# Substitutions in a nanobody against an actinomycete polyketide cyclase family protein

The target is a polyketide cyclase / dehydrase and lipid transport protein from Actinomycetes.

Target sequence: MPQVDVVDETFVVAPPGAVAAVFADPAAWRGFWPDLRPKVYADRGDEGMRWTVTGALTGTMEVWLEPVLDGTLLHYFLRADLPGSPSPRRLHREKTRRQLAAKALAFRLKTILEDGRAPGCAP

Starting nanobody, numbered sequentially: EVQLVESGGGLVQAGESLRLSCAASGSISNLGSSGWYRQPPGKQREGVAAILLSGKALYAESVKGRFAISKANAKNTVYLQMNSLRPEDTAVYYCKVFANRELYWGQGTQVTVSS

Here is the predicted structure of the unmutated complex.
């Protein structure tokens, strides 16, 4: 069982292809996860992306994209471990930090995509 | 291994109400968002309502104000209260549940609204 097991859901008023395009751009990953080194192990196109991660955590990370009504429901998963033998206090802080980072990702996606400037929506 | 048990469909007159239920059982480690879809006769399946992990509800424009989605987390059950039914609401209604990092679909329940 991973030490850090974060699950988050975000609804974005944009088609799945526009959301997928944001995650397909490696330049965006540095902004989303500055202390992680994601490596794609499965590119699922409009259905999402799966990464192994190294850096501050070691494990896997995934976005799963579900078309829902007039937009996309993004399911975010982070399943990873801290290095060494972290204390319970360190584990609690890391899980909290990663839950907050998932919310920050959601706000950034909405800013990028819900102003009508989504990459997949440009003529 | 997740099992969905749907109930509450049937034949009703326009203006009446129905309440659909979808109980999820089995090996559920992460119950996420749930929703209802429908497939009208001769048409593509369309989304009706969704309830997110947070409890936020989303609705198709055609059902806003008439339908209400809710859930009982202790029972792993999602509900669709359908009020002021119209003949155009006639469809097979499908429950969808996101659990265990997978989507599960019910087998569907028929709702028929006669004028």
């Amino acid at each position: 069982m991973p030490q850090v097991d974060v699950v988050d859901e975000t609804f974005v008023v944009a088609p799945p292809g526009a959301v997928a395009a944001v995650f397909a751009d490696p330049a965006a990953w540095r902004g989303f996860w500055p202390d992680l080194r994601p490596k794609v192990y499965a590119d699922r196109g409009d259905e999402g992306m799966r990464w192994t991660v190294t850096g501050a955590l070691t494990g896997t990370m995934e976005v799963w994209l579900e078309p829902v009504l007039d937009g996309t429901l993004l399911h975010y998963f982070l399943r990873a471990d801290l290095p060494g033998s972290p204390s319970p206090r360190r584990l609690h802080r890391e899980k909290t930090r990663r839950q907050l980072a998932a919310k920050a990702l959601a706000f950034r996606l909405k800013t990028i995509l819900e102003d009508g400037r989504a990459p997949g929506c440009a003529p | 291994e997740v099992q969905l048990v749907e109930s509450g469909g049937g034949l009703v007159q326009a203006g009446e109400s129905l309440r659909l239920s979808c109980a999820a059982s089995g090996s559920i480690s992460n119950l996420g968002s749930s929703g209802w879809y429908r497939q009208p006769p001769g048409k593509q399946r369309e989304g009706v309502a969704a309830i997110l992990l947070s409890g936020k509800a989303l609705y198709a424009e055609s059902v806003k104000g008439r339908f209400a989605i809710s859930k009982a987390n202790a029972k792993n059950t999602v509900y669709l209260q359908m009020n002021s039914l119209r003949p155009e609401d006639t469809a097979v209604y499908y429950c969808k549940v996101f659990a265990n990092r997978e989507l599960y679909w019910g087998q569907g329940t028929q709702v028929t609204v006669s004028s």

Every structure and outcome here is a computed prediction, plausible but untested by experiment.

1. The binder's Leu58, in CDR2, rests against the target's Phe11. Does L58V predict a better binder, a worse one, or an equivalent? A far worse one. Valine still meets Phe11 and adds the target's Leu69, so lost partners don't explain it. Its shorter shape, branched near the backbone, may fit poorly.

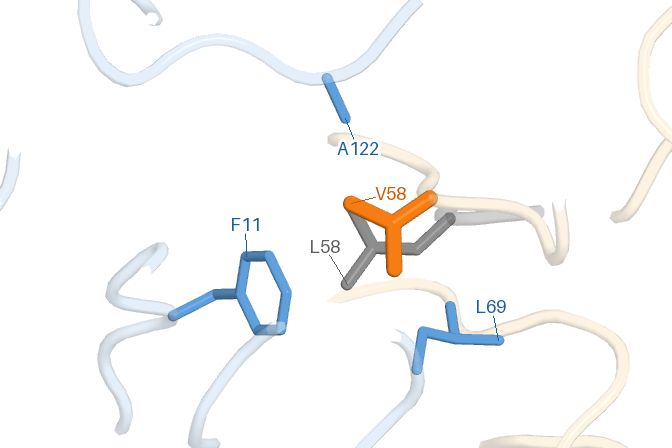
L58V beside target Phe11, Leu69 and Ala122, with the old side chain gray, the new one orange and target residues blue. Here and below, any dashes link polar atoms that lie close in one sampled model; the description keeps to bonds found in a majority of the models.

2. In the binder's CDR3, Phe98 sits against target Trp64, His75 and Phe77, while Arg101 touches target Phe77 and the like-charged Arg79. Is predicted binding gained or reduced with F98H/R101N? Sharply reduced. The mutant cannot be placed reliably on the target. Smaller polar side chains may cover this aromatic patch poorly, though neither substitution can be blamed alone.

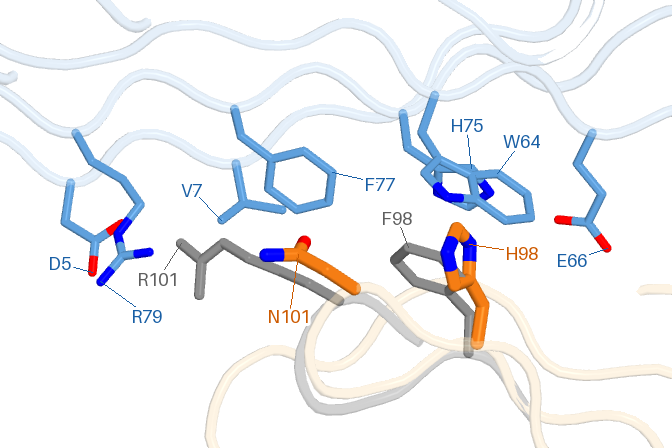
F98H/R101N laid onto the earlier pose, near target Trp64, His75, Phe77 and Arg79.

3. A quick check on L58I, again replacing the leucine against target Phe11: gain, loss, or wash? A predicted loss. Like valine, isoleucine touches target Phe11 and Leu69. Since it matches leucine in size, branching near the backbone looks like the shared problem.

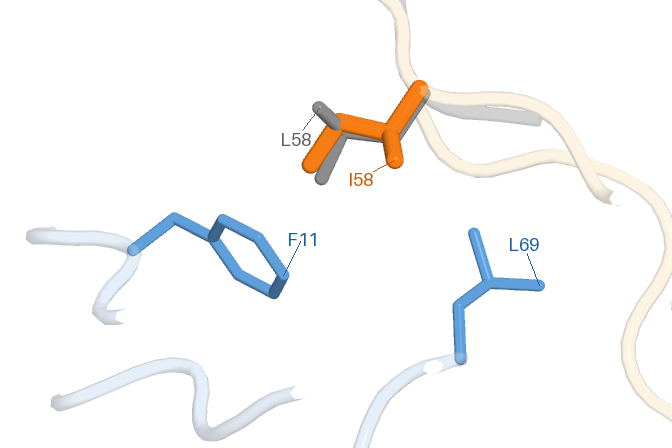
L58I with target Phe11 and Leu69.

4. The binder's Asn30, in CDR1, has no consistent contact with the target. Is N30D expected to be better, worse, or equivalent? Better, and it becomes the working design. Asp30 forms a salt bridge with target Arg79. The added negative charge may help, though that particular pairing need not be the reason.

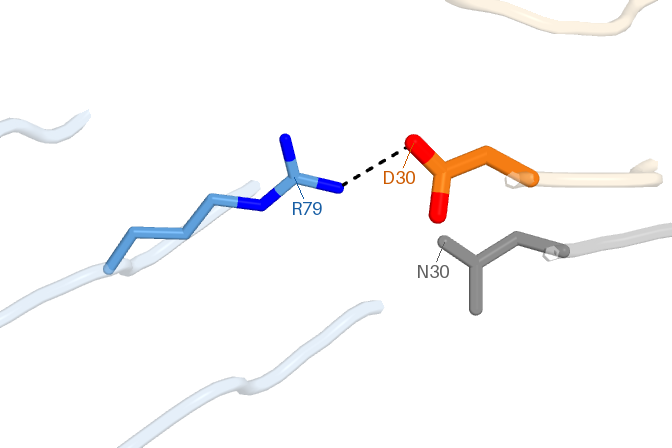
N30D with target Arg79.

5. The binder's Leu103, in CDR3, lies against target Trp64 and Glu66. Is modelled binding gained or reduced with L103Y? Neither; it is about unchanged, so leucine stays. Tyrosine keeps both partners. Binder Arg101 trades a backbone hydrogen bond to Trp64 for packing against it, and binder Asp30 loses its salt bridge, changes that may offset each other.

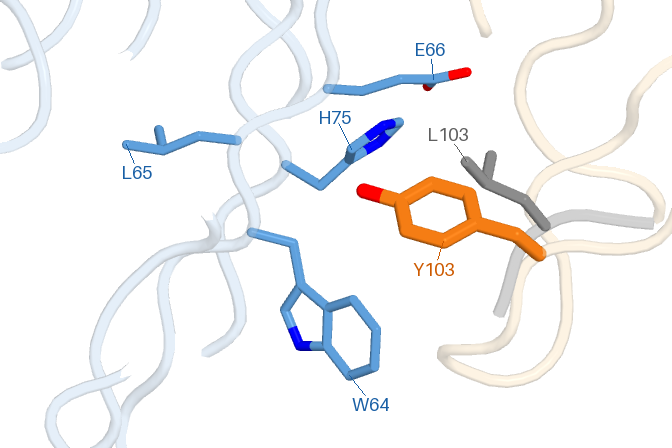
L103Y with target Trp64, Leu65, Glu66 and His75.

6. The binder's Tyr59, in CDR2, only grazes target Leu69, while its Phe98 covers the aromatic patch. Is Y59F/F98Y a gain, loss, or wash? A large predicted loss, with no dependable pose. The patch may lack room for an added hydroxyl, but the two substitutions cannot be separated.

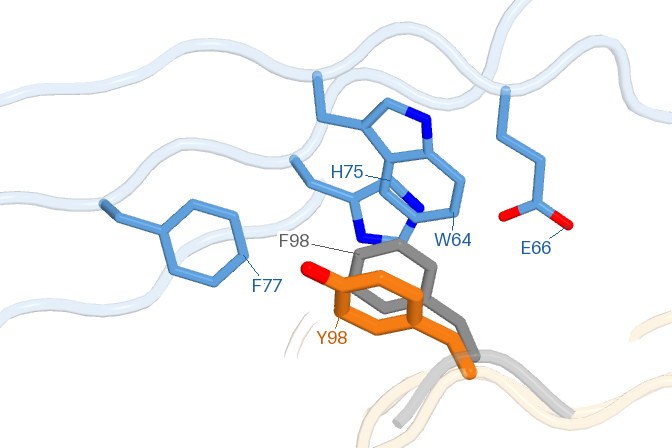
F98Y with target Trp64, Glu66, His75 and Phe77.

7. Asp30 of the working design pairs with target Arg79. Does D30G come out better, worse, or equivalent? Far worse in the prediction. Glycine makes no lasting contact, and binder Arg101 loses both its backbone hydrogen bond to target Trp64 and its packing against Arg79. Glycine's flexibility may unsettle CDR1 and its neighbors.

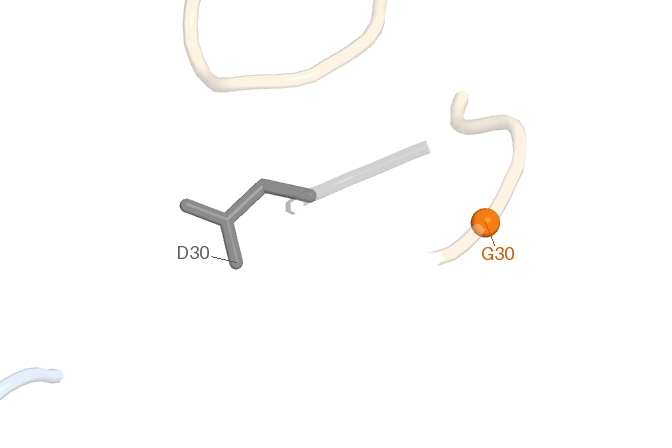
D30G, with the old binder laid onto the new pose and no target residue close enough to draw.

8. D30S/K56D replaces that same salt-bridging aspartate along with the binder's Lys56, a CDR2 residue without a regular target partner. Is computed binding gained or reduced? Neither, to any real degree, and the working design stands. Neither new residue holds a target contact. The bridge may be dispensable, or the charge change at 56 may compensate.

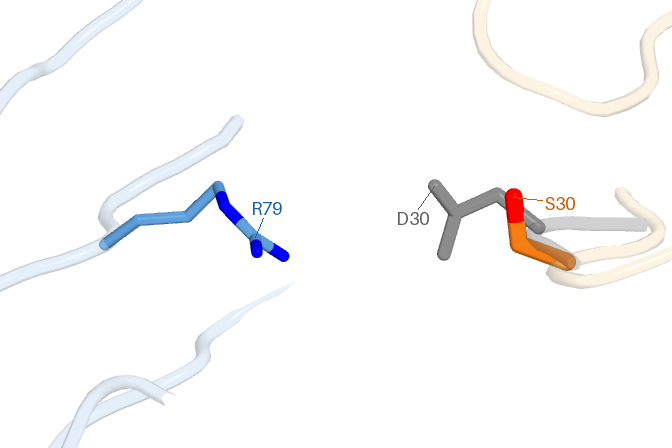
D30S with target Arg79.

9. The binder's Ser34, in CDR1, has no stable target contact, while its Leu53, in CDR2, touches target Glu9 and makes a backbone hydrogen bond to it. Gain, loss, or wash for S34M/L53R? A predicted gain, and both join the working design. Arg53 keeps those contacts and adds a salt bridge to Glu9, although binder Asp30 loses its own. The new charge pair is a plausible cause, but Met34, still off the interface, could contribute indirectly.

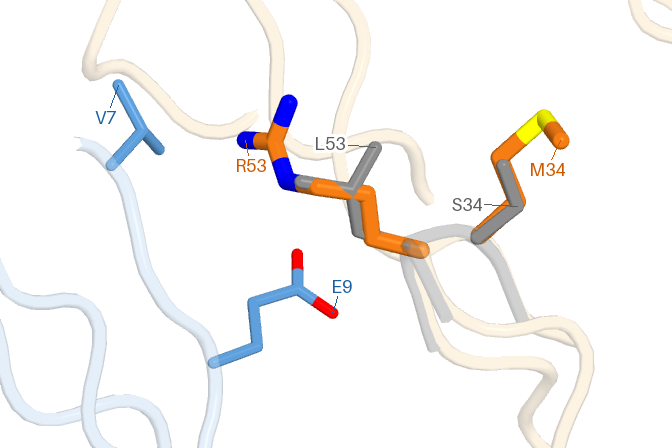
S34M/L53R with target Val7 and Glu9.

10. The binder's Gly32, in CDR1, brushes target Glu9, and its Leu52, in CDR2, meets target Leu73. Should G32K/L52W make a better, worse, or equivalent binder? The prediction is far worse. Lys32 reaches target Glu9 and His75, Trp52 adds target Phe11, and binder Leu58 picks up target Leu69. However, binder Ser33 loses its backbone hydrogen bond to Glu9, suggesting that the added bulk displaces CDR1.

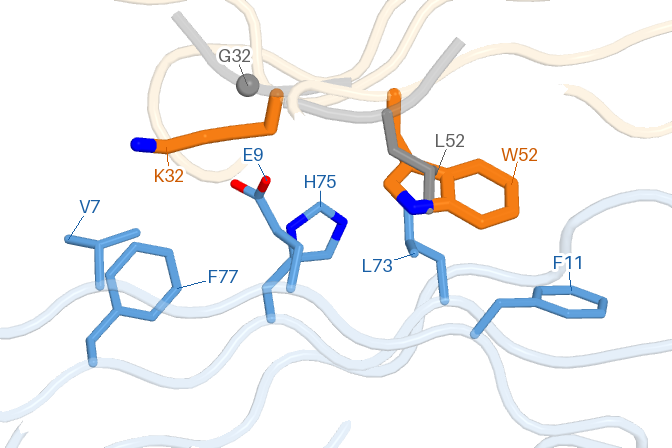
G32K/L52W with target Glu9, Phe11, Leu73 and His75.

11. L52I changes only that leucine against target Leu73. Is predicted binding gained or reduced? Neither; it is essentially level, and leucine is kept. Isoleucine touches the same residue, so this spot seems to accept either shape of medium hydrophobic side chain.

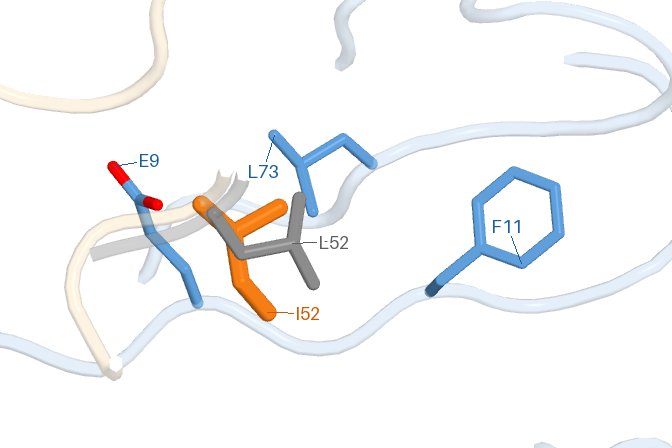
L52I with target Glu9, Phe11 and Leu73.

12. The binder's Lys96, in CDR3, leans against target Glu66 and forms a salt bridge with it. A quick check on K96R: gain, loss, or wash? A heavy computed loss. Arginine keeps both interactions, while binder Arg101 switches its salt bridge from target Glu62 to Asp5. The local contacts don't explain the drop, but the larger side chain may shift CDR3.

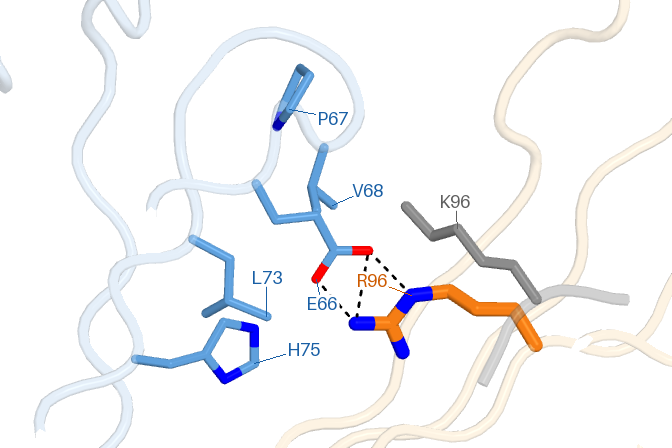
K96R with target Glu66, Pro67, Val68, Leu73 and His75.

13. K96Y/F98K replaces the lysine paired with target Glu66 and the phenylalanine on the aromatic patch. Better, worse, or equivalent? Predicted to be far worse, with no trustworthy placement. Removing a salt bridge while putting a charge among the target's rings probably suits neither site.

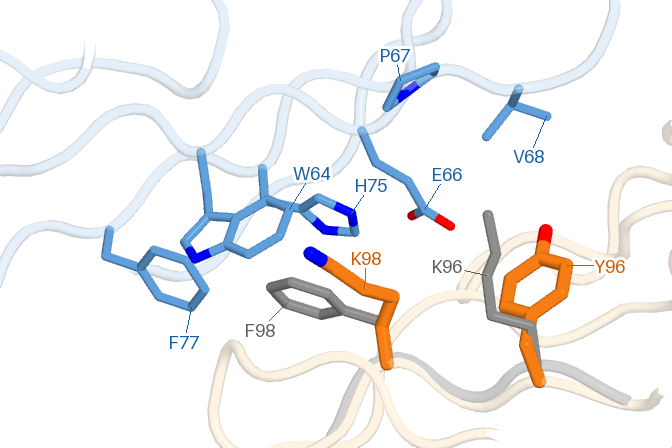
K96Y/F98K laid onto the earlier pose, near target Trp64, Glu66, His75 and Phe77.

14. The binder's Ser33, in CDR1, has a backbone hydrogen bond to target Glu9 and another hydrogen bond to Glu66, and its Phe98 meets target Trp64, His75 and Phe77. Is expected binding gained or reduced with S33N/F98W? Greatly reduced. The complex is too uncertain to read contacts from. Both side chains grow, so either could crowd the interface.

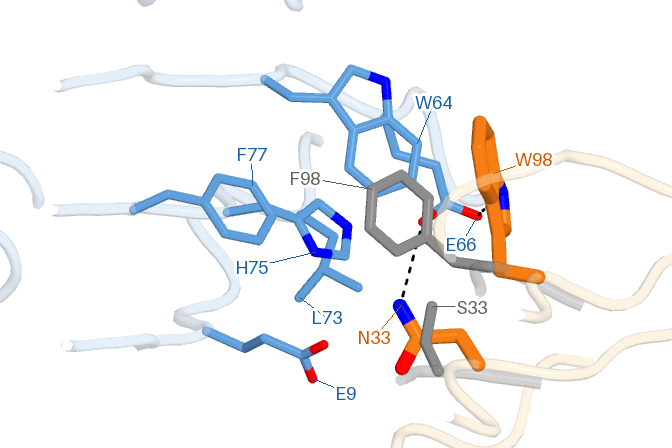
S33N/F98W with target Glu9, Trp64, Glu66, His75 and Phe77.

15. The binder's Leu58 touches target Phe11, and its Leu103 touches target Trp64 and Glu66. Is L58Y/L103Y a gain, loss, or wash? A modelled gain, and both are carried forward. The tyrosines keep those partners, perhaps with better ring-to-ring packing. Binder Leu52 now touches target Glu9 and binder Arg101 settles against target Glu62 and Trp64, though the hydrogen bonds from Arg101 to Trp64 and from binder Ser33 to Glu66 disappear. L103Y alone is neutral in an earlier design, which hints at Tyr58 or the combination as the cause.

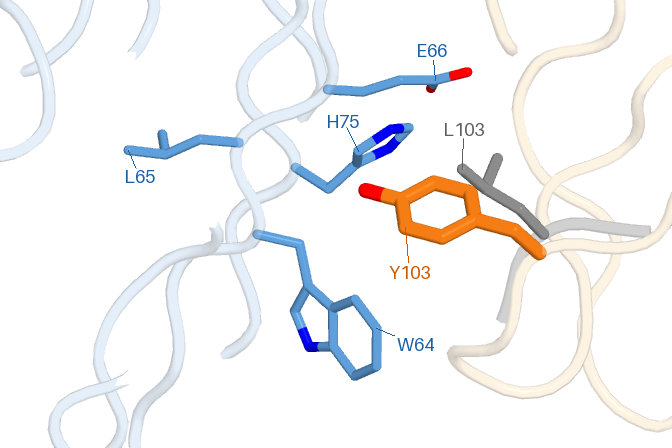
L103Y with target Trp64, Leu65, Glu66 and His75.

16. S33L/F98V changes the serine with a backbone hydrogen bond to target Glu9 and the phenylalanine on the aromatic patch. Is the predicted binder better, worse, or equivalent? Far worse, and no clear binding arrangement emerges. Leucine may be too large for its site, valine too small for the patch, or both.

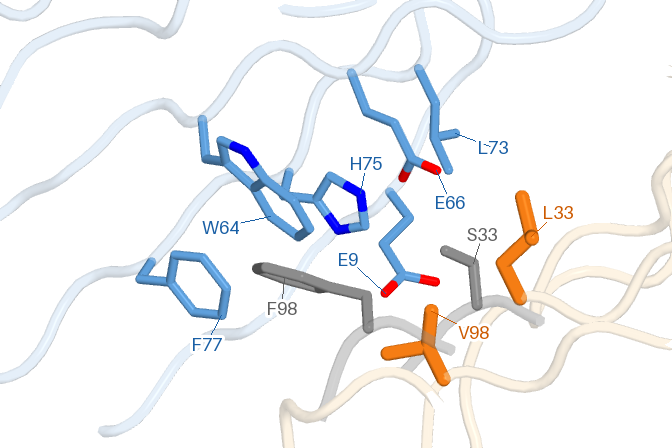
S33L/F98V with target Glu9, Trp64, His75 and Phe77.

17. The binder's Ser33 still bonds to target Glu9. Its Arg101 lies against target Glu62, Trp64 and Phe77, forming a salt bridge with Glu62 close to target Arg79. Is computed binding gained or reduced with S33F/R101W? Steeply reduced, leaving the pose unresolved. Two bulky rings may not fit, and tryptophan cannot replace the charge pair.

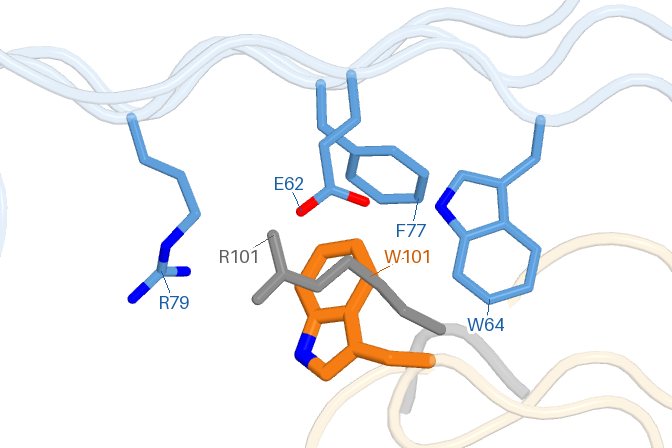
R101W laid onto the earlier pose, near target Glu62, Trp64, Phe77 and Arg79.

The best design overall is mutant 15, carrying N30D/S34M/L53R/L58Y/L103Y. It is predicted to bind far better than the start, with a confidently modelled interface.

Final sequence: EVQLVESGGGLVQAGESLRLSCAASGSISDLGSMGWYRQPPGKQREGVAAILRSGKAYYAESVKGRFAISKANAKNTVYLQMNSLRPEDTAVYYCKVFANREYYWGQGTQVTVSS

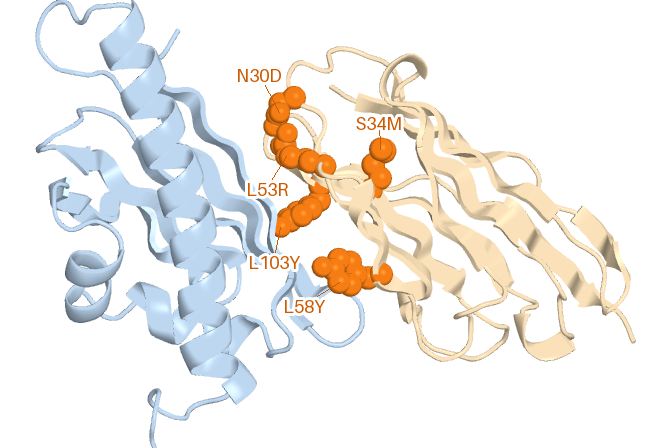
The final complex, with the target pale blue, the binder pale orange and side chains that differ from the start as orange spheres.

Against this target's strands, the predictions favor aromatic side chains facing rings and positive charges facing glutamates. The binder's Phe98 covers target Trp64, His75 and Phe77, its Tyr58 meets target Phe11, and its Tyr103 meets target Trp64 and Glu66. The binder's Arg53, Lys96 and Arg101 pair with target Glu9, Glu66 and Glu62, respectively. They also favor keeping binder Ser33 with its backbone hydrogen bond, leucine or isoleucine at 52 against target Leu73, and aspartate over asparagine at 30, even though its salt bridge does not persist.

On the binder, the predictions disfavor valine or isoleucine at 58, glycine at 30, arginine at 96, and added bulk at 32 and 52 together. Every mutant replacing Ser33, Phe98 or Arg101 fares far worse, so those residues are safest kept, although none is ever changed alone.